# Side-chain swaps in a minibinder against the tail terminator protein

The target was the tail terminator protein.

Target sequence: MAVNPYSGLNKALMQGVKDSPLALPYAVENAPFNKPTDQSPWAKAFVLMNQPSVATLGAEGQDAHDGILQIDLNYPLNTGEAAVTAKADELSDFFKAGKRLAHSGVELTVASCGRSRGREVDGWYRVSMTVTWFARVSRN

Starting binder sequence: QRRREKERLLKFYRKQLEKLRKVLREYEKELRKASEEGDDEEDLRYYRELIRLIRKMYDNIKRRYIELARAD

All structures and binding changes described here came from computational prediction, not from measurement.

## Mutant 1: Y46T and Y47D

Y46T and Y47D replaced neighboring tyrosines in the binder's second helix. Y46 had packed against target R115, S116 and T130 and hydrogen-bonded to Q70 and T130, while Y47 had only grazed target S116, R117 and R119.

With these swaps introduced, the predicted affinity of the binder for the target fell sharply. No reliable binding arrangement emerged. Threonine was probably too short to replace the ring at position 46, although the aspartate may also have hurt. The starting sequence remained the working design.

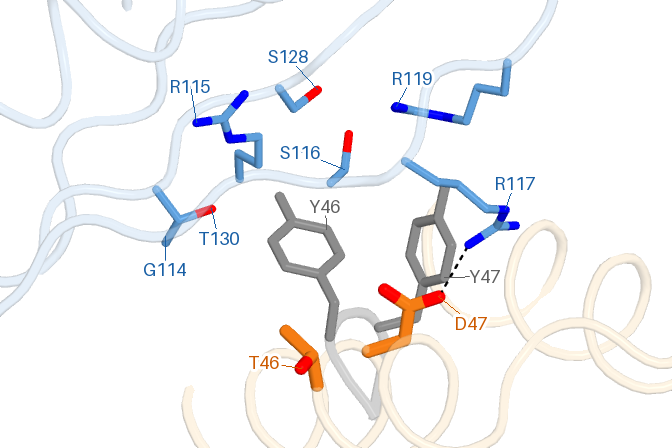
Y46T and Y47D are shown near target R115, S116, R117 and T130, with old side chains gray, new ones orange and target residues blue. The close-ups each come from a single predicted structure, whose polar contacts are dashed; the discussion ignores those that don't recur across predictions.

## Mutant 2: K19N and Y46M

K19N shortened a first-helix lysine that had lain against target E29 and L48, forming a salt bridge with E29 and a hydrogen bond to the V47 backbone. Y46M replaced the ring beside target R115 and S116 with a flexible chain.

When both were applied, contact with the target was predicted to weaken greatly. The binder could not be placed with confidence, so no contacts showed which loss mattered more. Neither swap was kept.

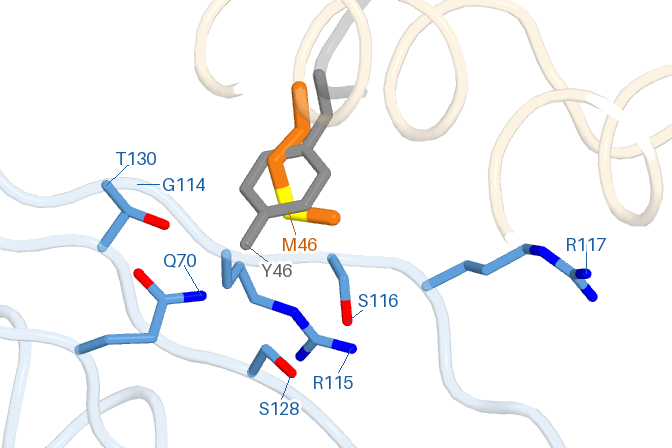
Y46M is overlaid on the earlier design's pose, near target Q70, R115, S116 and T130.

## Mutant 3: K19H and Y46N

K19H and Y46N again replaced the lysine paired with target E29 and the tyrosine bonded to target Q70 and T130.

Introducing them greatly decreased the binder's modelled affinity, and they were discarded. The pose was again uncertain. Histidine is usually neutral and asparagine is small and polar, so the mutant plausibly lacked both the charge pairing and the broad packing surface.

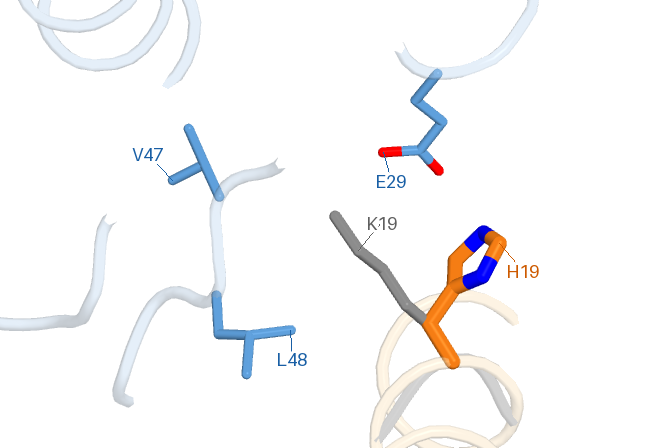
K19H is overlaid on the earlier design's pose, beside target E29, V47 and L48.

## Mutant 4: F12Y and E30R

In the first helix, F12Y added a hydroxyl to a ring resting on target Y6, and E30R reversed a charge paired with target R119.

With these swaps, the complex was expected to form less readily, so the working design stood. Y12 still met target Y6. R30 formed a salt bridge with target D72 and a hydrogen bond to S128, but sat near the positive R126. Binder E37 and D39 switched from target R117 to R119. Repulsion and rearrangement may have outweighed the new bonds.

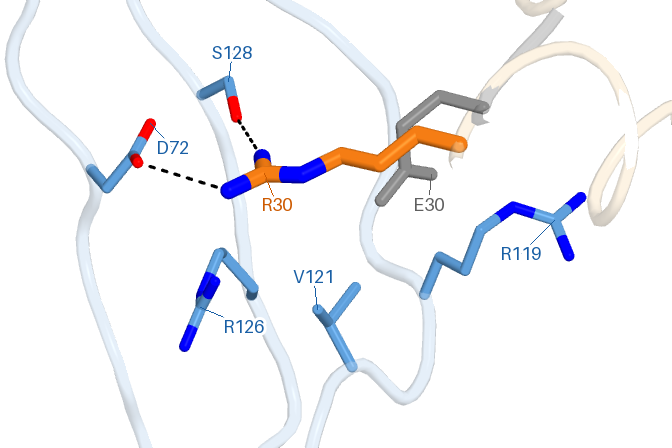
E30R is shown among target D72, R119, R126 and S128.

## Mutant 5: F12Y and L50H

F12Y, beside target Y6, was now paired with L50H in the second helix, where leucine had lightly brushed target I68, Q70 and T130.

What the pair produced was weaker predicted binding, and it was dropped. Y12 kept its contact and H50 packed on target T130, but binder Y46 lost its bond to target Q70 and binder I54 left target L48. A polar ring may have unsettled its neighbors, though F12Y, shared with the previous mutant, could also have been responsible.

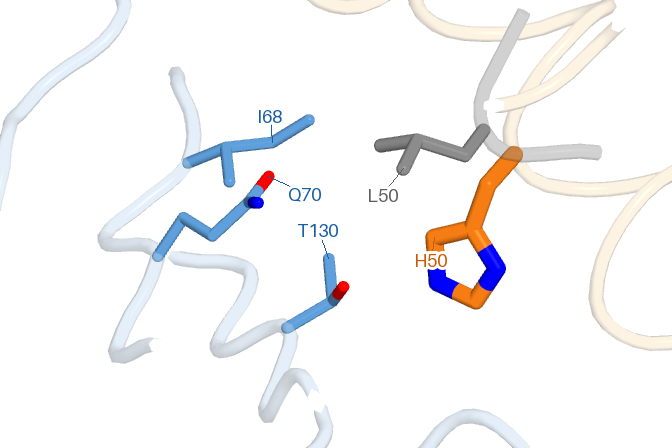
L50H is shown beside target I68, Q70 and T130.

## Mutant 6: K19Y and D43A

K19Y replaced the lysine engaging target E29, V47 and L48. D43A trimmed a second-helix aspartate that had scarcely reached target R117.

With both introduced, computed affinity fell, and neither was retained. Y19 preserved the packing on target E29 and L48 but made neither the salt bridge nor the backbone hydrogen bond, and A43 had no lasting contact. Packing alone apparently could not replace the lysine's charged tip.

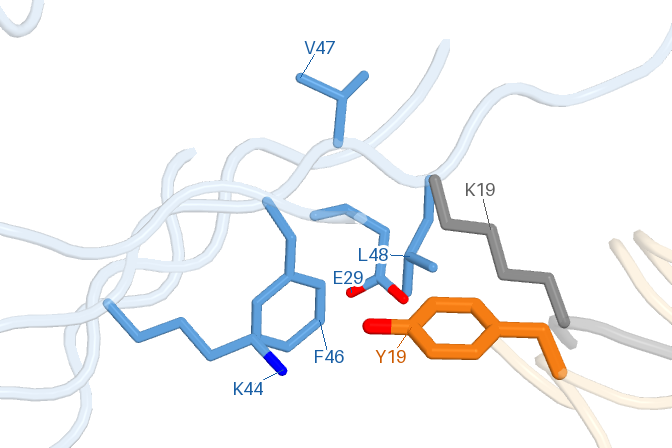
K19Y is shown near target E29, V47 and L48.

## Mutant 7: K19N and K33R

K19N again removed the partner of target E29, while K33R altered a first-helix lysine in marginal contact with target E120.

When these were applied, modelled binding weakened severely, and the working design stayed as it was. No dependable pose was found. Because K33R conserved charge at a peripheral site, losing K19 was the likelier cause.

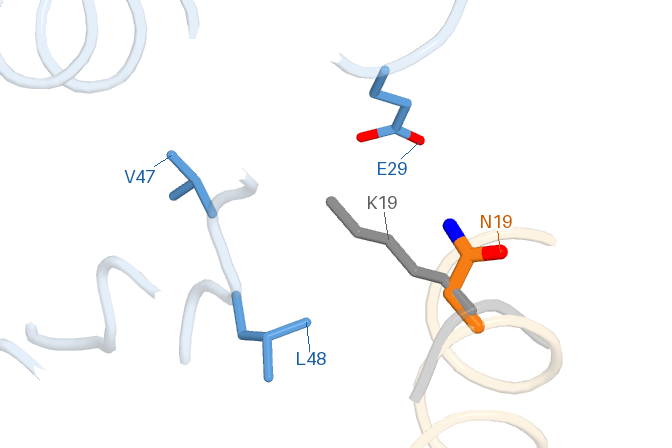
K19N is overlaid on the earlier design's pose, beside target E29, V47 and L48.

## Mutant 8: L20F and Y46F

L20F enlarged a first-helix residue lying on target L48. Y46F removed the hydroxyl from the tyrosine bonded to target Q70 and T130.

Introducing the pair increased the binder's predicted affinity, and this mutant became the working design. F20 stayed on target L48, and binder F46 packed against target R115, S116 and S128. Binder Y27 gained packing on target F46 and Q70, although binder E37 and D39 lost their salt bridges to target R117. The ring at binder position 46 thus seemed more important than its hydrogen bonds, but the gain could not be assigned to either swap.

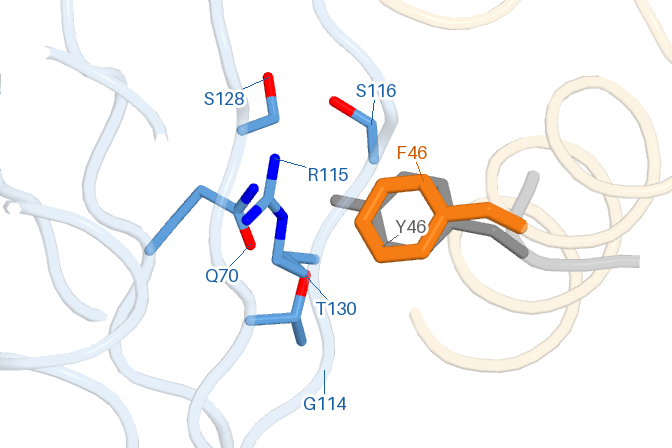
Y46F is shown with target Q70, R115, S116, S128 and T130.

## Mutant 9: E37Q and L53F

E37Q neutralized a first-helix glutamate now paired with target R119. L53F enlarged a second-helix leucine resting on target I68.

After these swaps, the complex was predicted to form far less readily, and both were rejected. F53 reached target T132 as well as I68, but Q37 made no stable contact. Binder D39 also lost its salt bridge to target R119, and binder Y27 came off target F46. Lost charge pairing, a shift forced by the larger ring, or both could explain the decline.

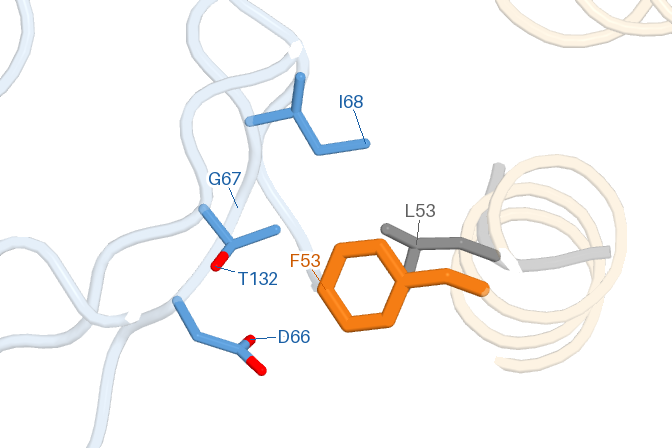
L53F is shown near target D66, G67, I68 and T132.

## Mutant 10: V23N and K33D

V23N placed an amide in the first helix, where valine had touched target F46 and L48. K33D reversed a charge at the fringe of target R119 and E120.

What these swaps produced was weaker modelled binding, so neither was carried forward. N23 kept the valine's partners, while D33 had no persistent contact. A polar amide probably suited that hydrophobic patch poorly, and an acid near target E120 may have added to the cost.

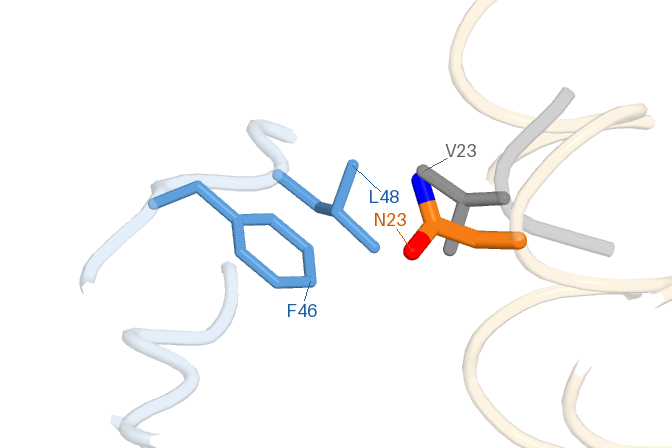
V23N is shown against target F46 and L48.

## Mutant 11: D40S and I61E

D40S replaced a loop aspartate paired with target R117. I61E put a charge in the second helix, where isoleucine had leaned on target Q51.

With both introduced, predicted affinity fell, and the working design was retained. S40 lost touch with the target. E61 hydrogen-bonded to target N50 and the Q51 backbone, but binder N60 and Y13 lost their own bonds to those residues. Trading bonds in this way may not have repaid the cost of stripping water from a glutamate.

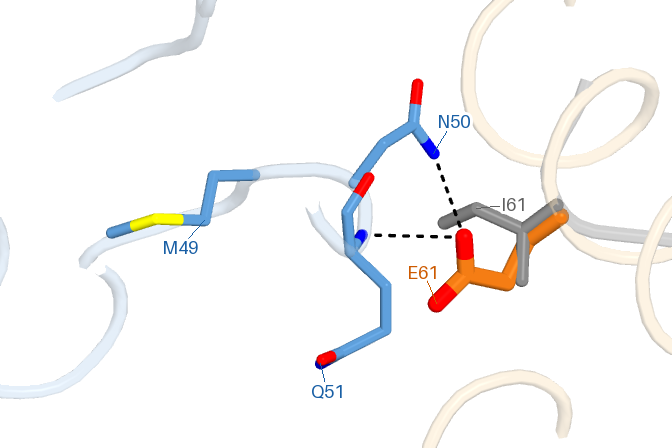
I61E is shown beside target M49, N50 and Q51.

## Mutant 12: V23D and R64L

V23D put an acid in place of the valine on target F46 and L48. R64L replaced a second-helix arginine lying against target Q51.

When the pair was applied, contact with the target was expected to weaken drastically, and the mutant was set aside. It had no trustworthy pose. Burying a charge against hydrophobic residues is usually costlier than burying an amide, which could explain the steeper drop than in mutant 10, though R64L may have contributed.

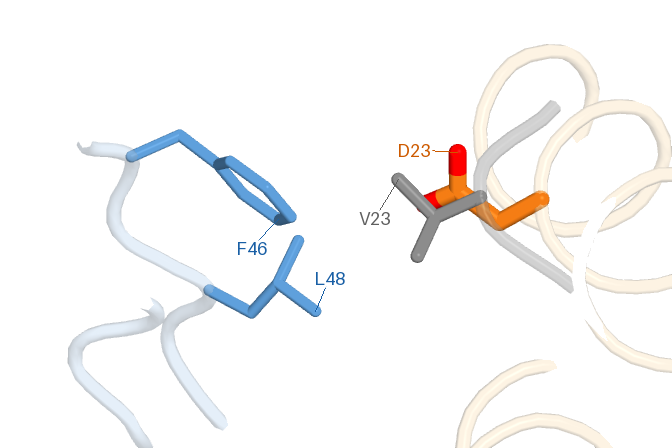
V23D is overlaid on the earlier design's pose, against target F46 and L48.

## Mutant 13: F20W and R64N

F20W enlarged the ring on target L48, and R64N shortened the side chain touching target Q51.

Introducing them sharply decreased computed affinity, and neither was adopted. The binder's placement became uncertain. Tryptophan may have been too bulky, or position 64 may have needed a long, positive side chain, which the previous mutant also lacked.

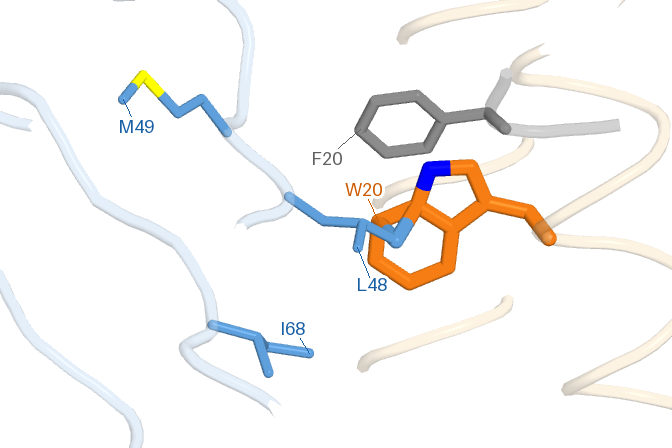
F20W is shown near target L48, M49 and I68.

## Mutant 14: D43N and R64K

D43N neutralized an aspartate that now packed on target R117 and hydrogen-bonded to its backbone. R64K exchanged one positive residue for another beside target Q51.

With these swaps, the complex was predicted to form more readily, and both entered the working design. N43 and K64 made the same contacts as their predecessors, so the contacts did not explain the improvement.

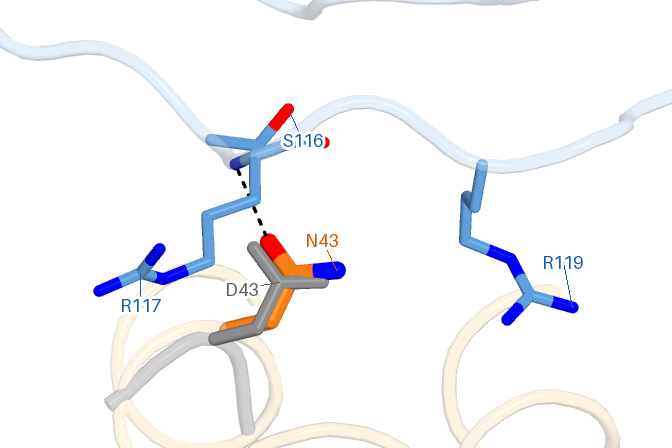
D43N is shown beside target S116, R117 and R119.

## Mutant 15: E30W and D40P

E30W replaced a glutamate resting on target V121. D40P replaced the loop aspartate that packed and paired with target R117.

What they produced was essentially unaltered predicted binding, so the working design was unchanged. W30 spread across target D72, V121 and R126, while P40 made no sustained contact. The added packing may have offset the lost salt bridge.

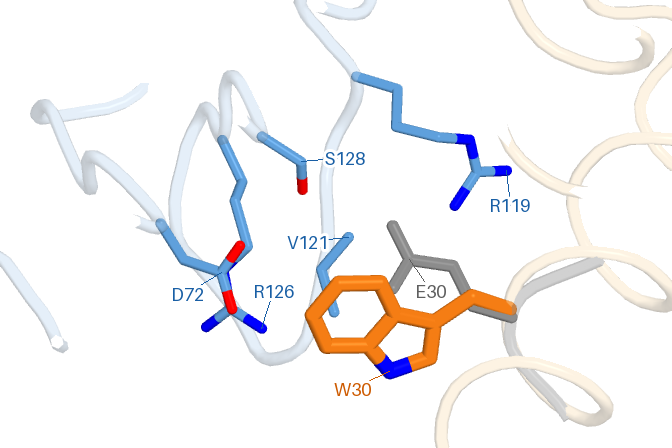
E30W is shown among target D72, R119, V121 and R126.

## Mutant 16: Y13R and Q16R

Y13R and Q16R added arginines to the first helix. Y13 had packed against and hydrogen-bonded to target Q51, whereas Q16 had only skimmed target M49.

With both introduced, modelled affinity held roughly steady, and neither was kept. R13 hardly reached target Q51, but R16 bonded to the backbone of target M49. Either loss and gain balanced, or these positions contributed little.

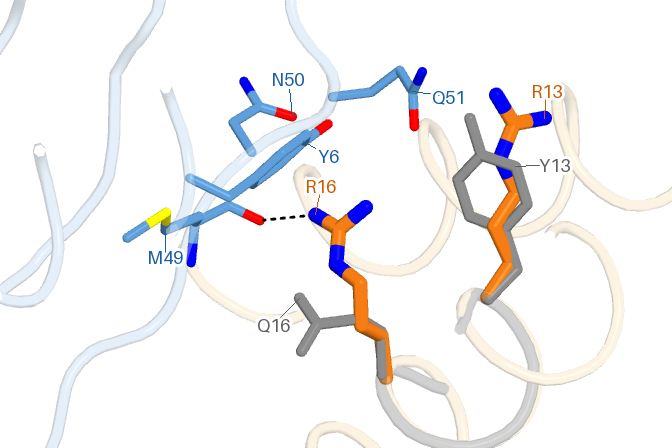
Y13R and Q16R are shown near target Y6, M49, N50 and Q51.

## Mutant 17: Y27L and L50M

Y27L removed a first-helix tyrosine that packed on target F46 and Q70 and hydrogen-bonded to Q70 and D72. L50M altered the residue lying on target T130.

When these were applied, contact with the target was predicted to weaken greatly, and both were discarded. M50 still met target T130, but L27 had no steady partner, and binder E37 lost its salt bridge to target R119. The likelier cause was Y27L, since leucine has neither tyrosine's reach nor its hydroxyl.

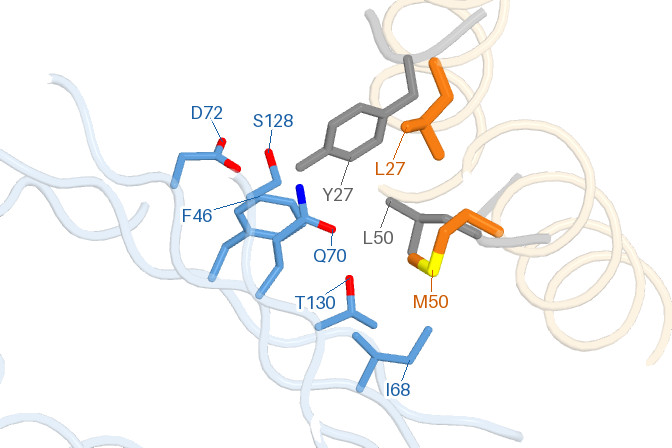
Y27L and L50M are shown with target F46, Q70, D72 and T130.

## Mutant 18: Y47W and M57F

Y47W and M57F enlarged second-helix residues. Y47 had rested on target S116, and M57 on target N50 and I68.

Introducing the pair increased predicted affinity, making this the working design. W47 covered target S116 and R119, and F57 lay across target N50, D66, G67 and I68. Binder F46 gained packing on target G114 and T130, although binder Y27 lost its contacts with target F46 and D72. Broader rings probably covered the surface better, particularly over a glycine, which has no side chain, but neither swap was tested alone.

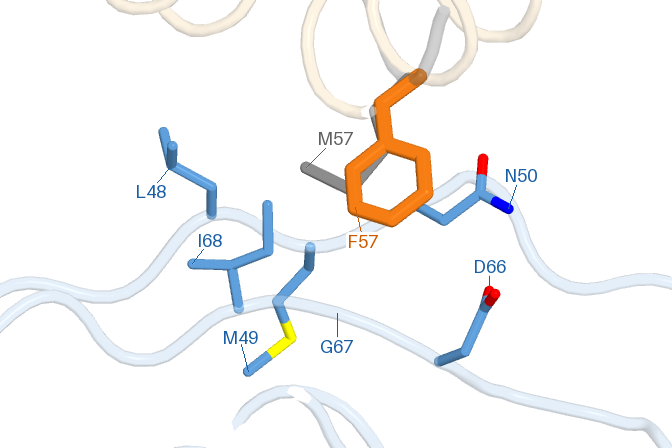
M57F is shown over target N50, D66, G67 and I68.

## Mutant 19: F46S and F57M

F46S removed the binder's ring from target G114, R115, S116 and T130. F57M restored methionine in place of the ring on target N50, D66, G67 and I68.

After these swaps, the complex was expected to form far less readily, and the working design was kept. S46 made no lasting contact, M57 held only target N50, and binder L50 and L53 lost their packing too. Since methionine had served in earlier working designs, F46S probably accounted for much of the drop.

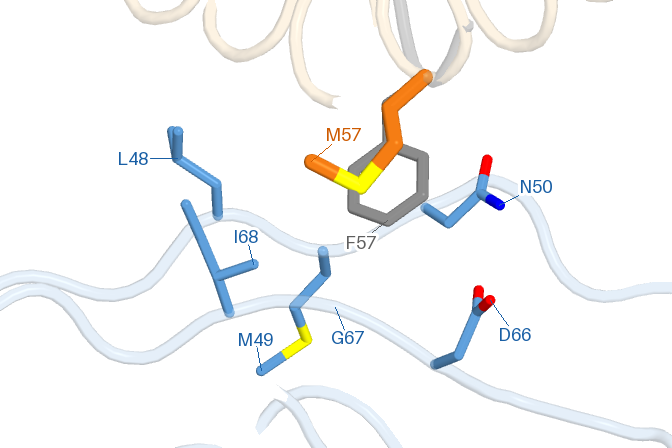
F57M is shown near target N50, D66, G67 and I68.

## The final design and what the target wants

The best design was mutant 18, which carried L20F, D43N, Y46F, Y47W, M57F and R64K. It was predicted to bind far better than the starting sequence, with a confidently modelled interface.

Final binder sequence: QRRREKERLLKFYRKQLEKFRKVLREYEKELRKASEEGDDEENLRFWRELIRLIRKFYDNIKRKYIELARAD

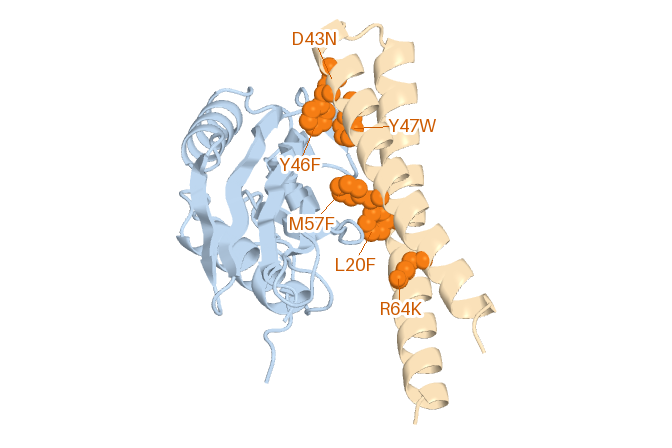
The whole final complex is shown with the target pale blue, the binder pale orange and side chains that differ from the start as orange spheres.

The predictions favored a binder that laid aromatic and hydrophobic side chains across the target's strands, although paired swaps left each residue's role an inference. In the second helix, this meant phenylalanine at 46 against target G114 to S116, tryptophan at 47 reaching target R119, and phenylalanine at 57 over target G67 and I68, with binder L50, L53 and I54 packed between. In the first helix, it meant phenylalanine at 20 and valine at 23 on target L48.

Around that core, the predictions favored lysine at 19 for target E29, tyrosine at 27 for target Q70, asparagine at 43 by target R117 and a long, positive residue at 64 by target Q51. Acids at 30 and 40 paired with target R119 and R117, though they appeared replaceable. The predictions argued against removing the rings at binder positions 27 and 46, losing the charge at 19, placing polar groups at 23 or 50, and, more tentatively, adding further bulk at 20 or 53.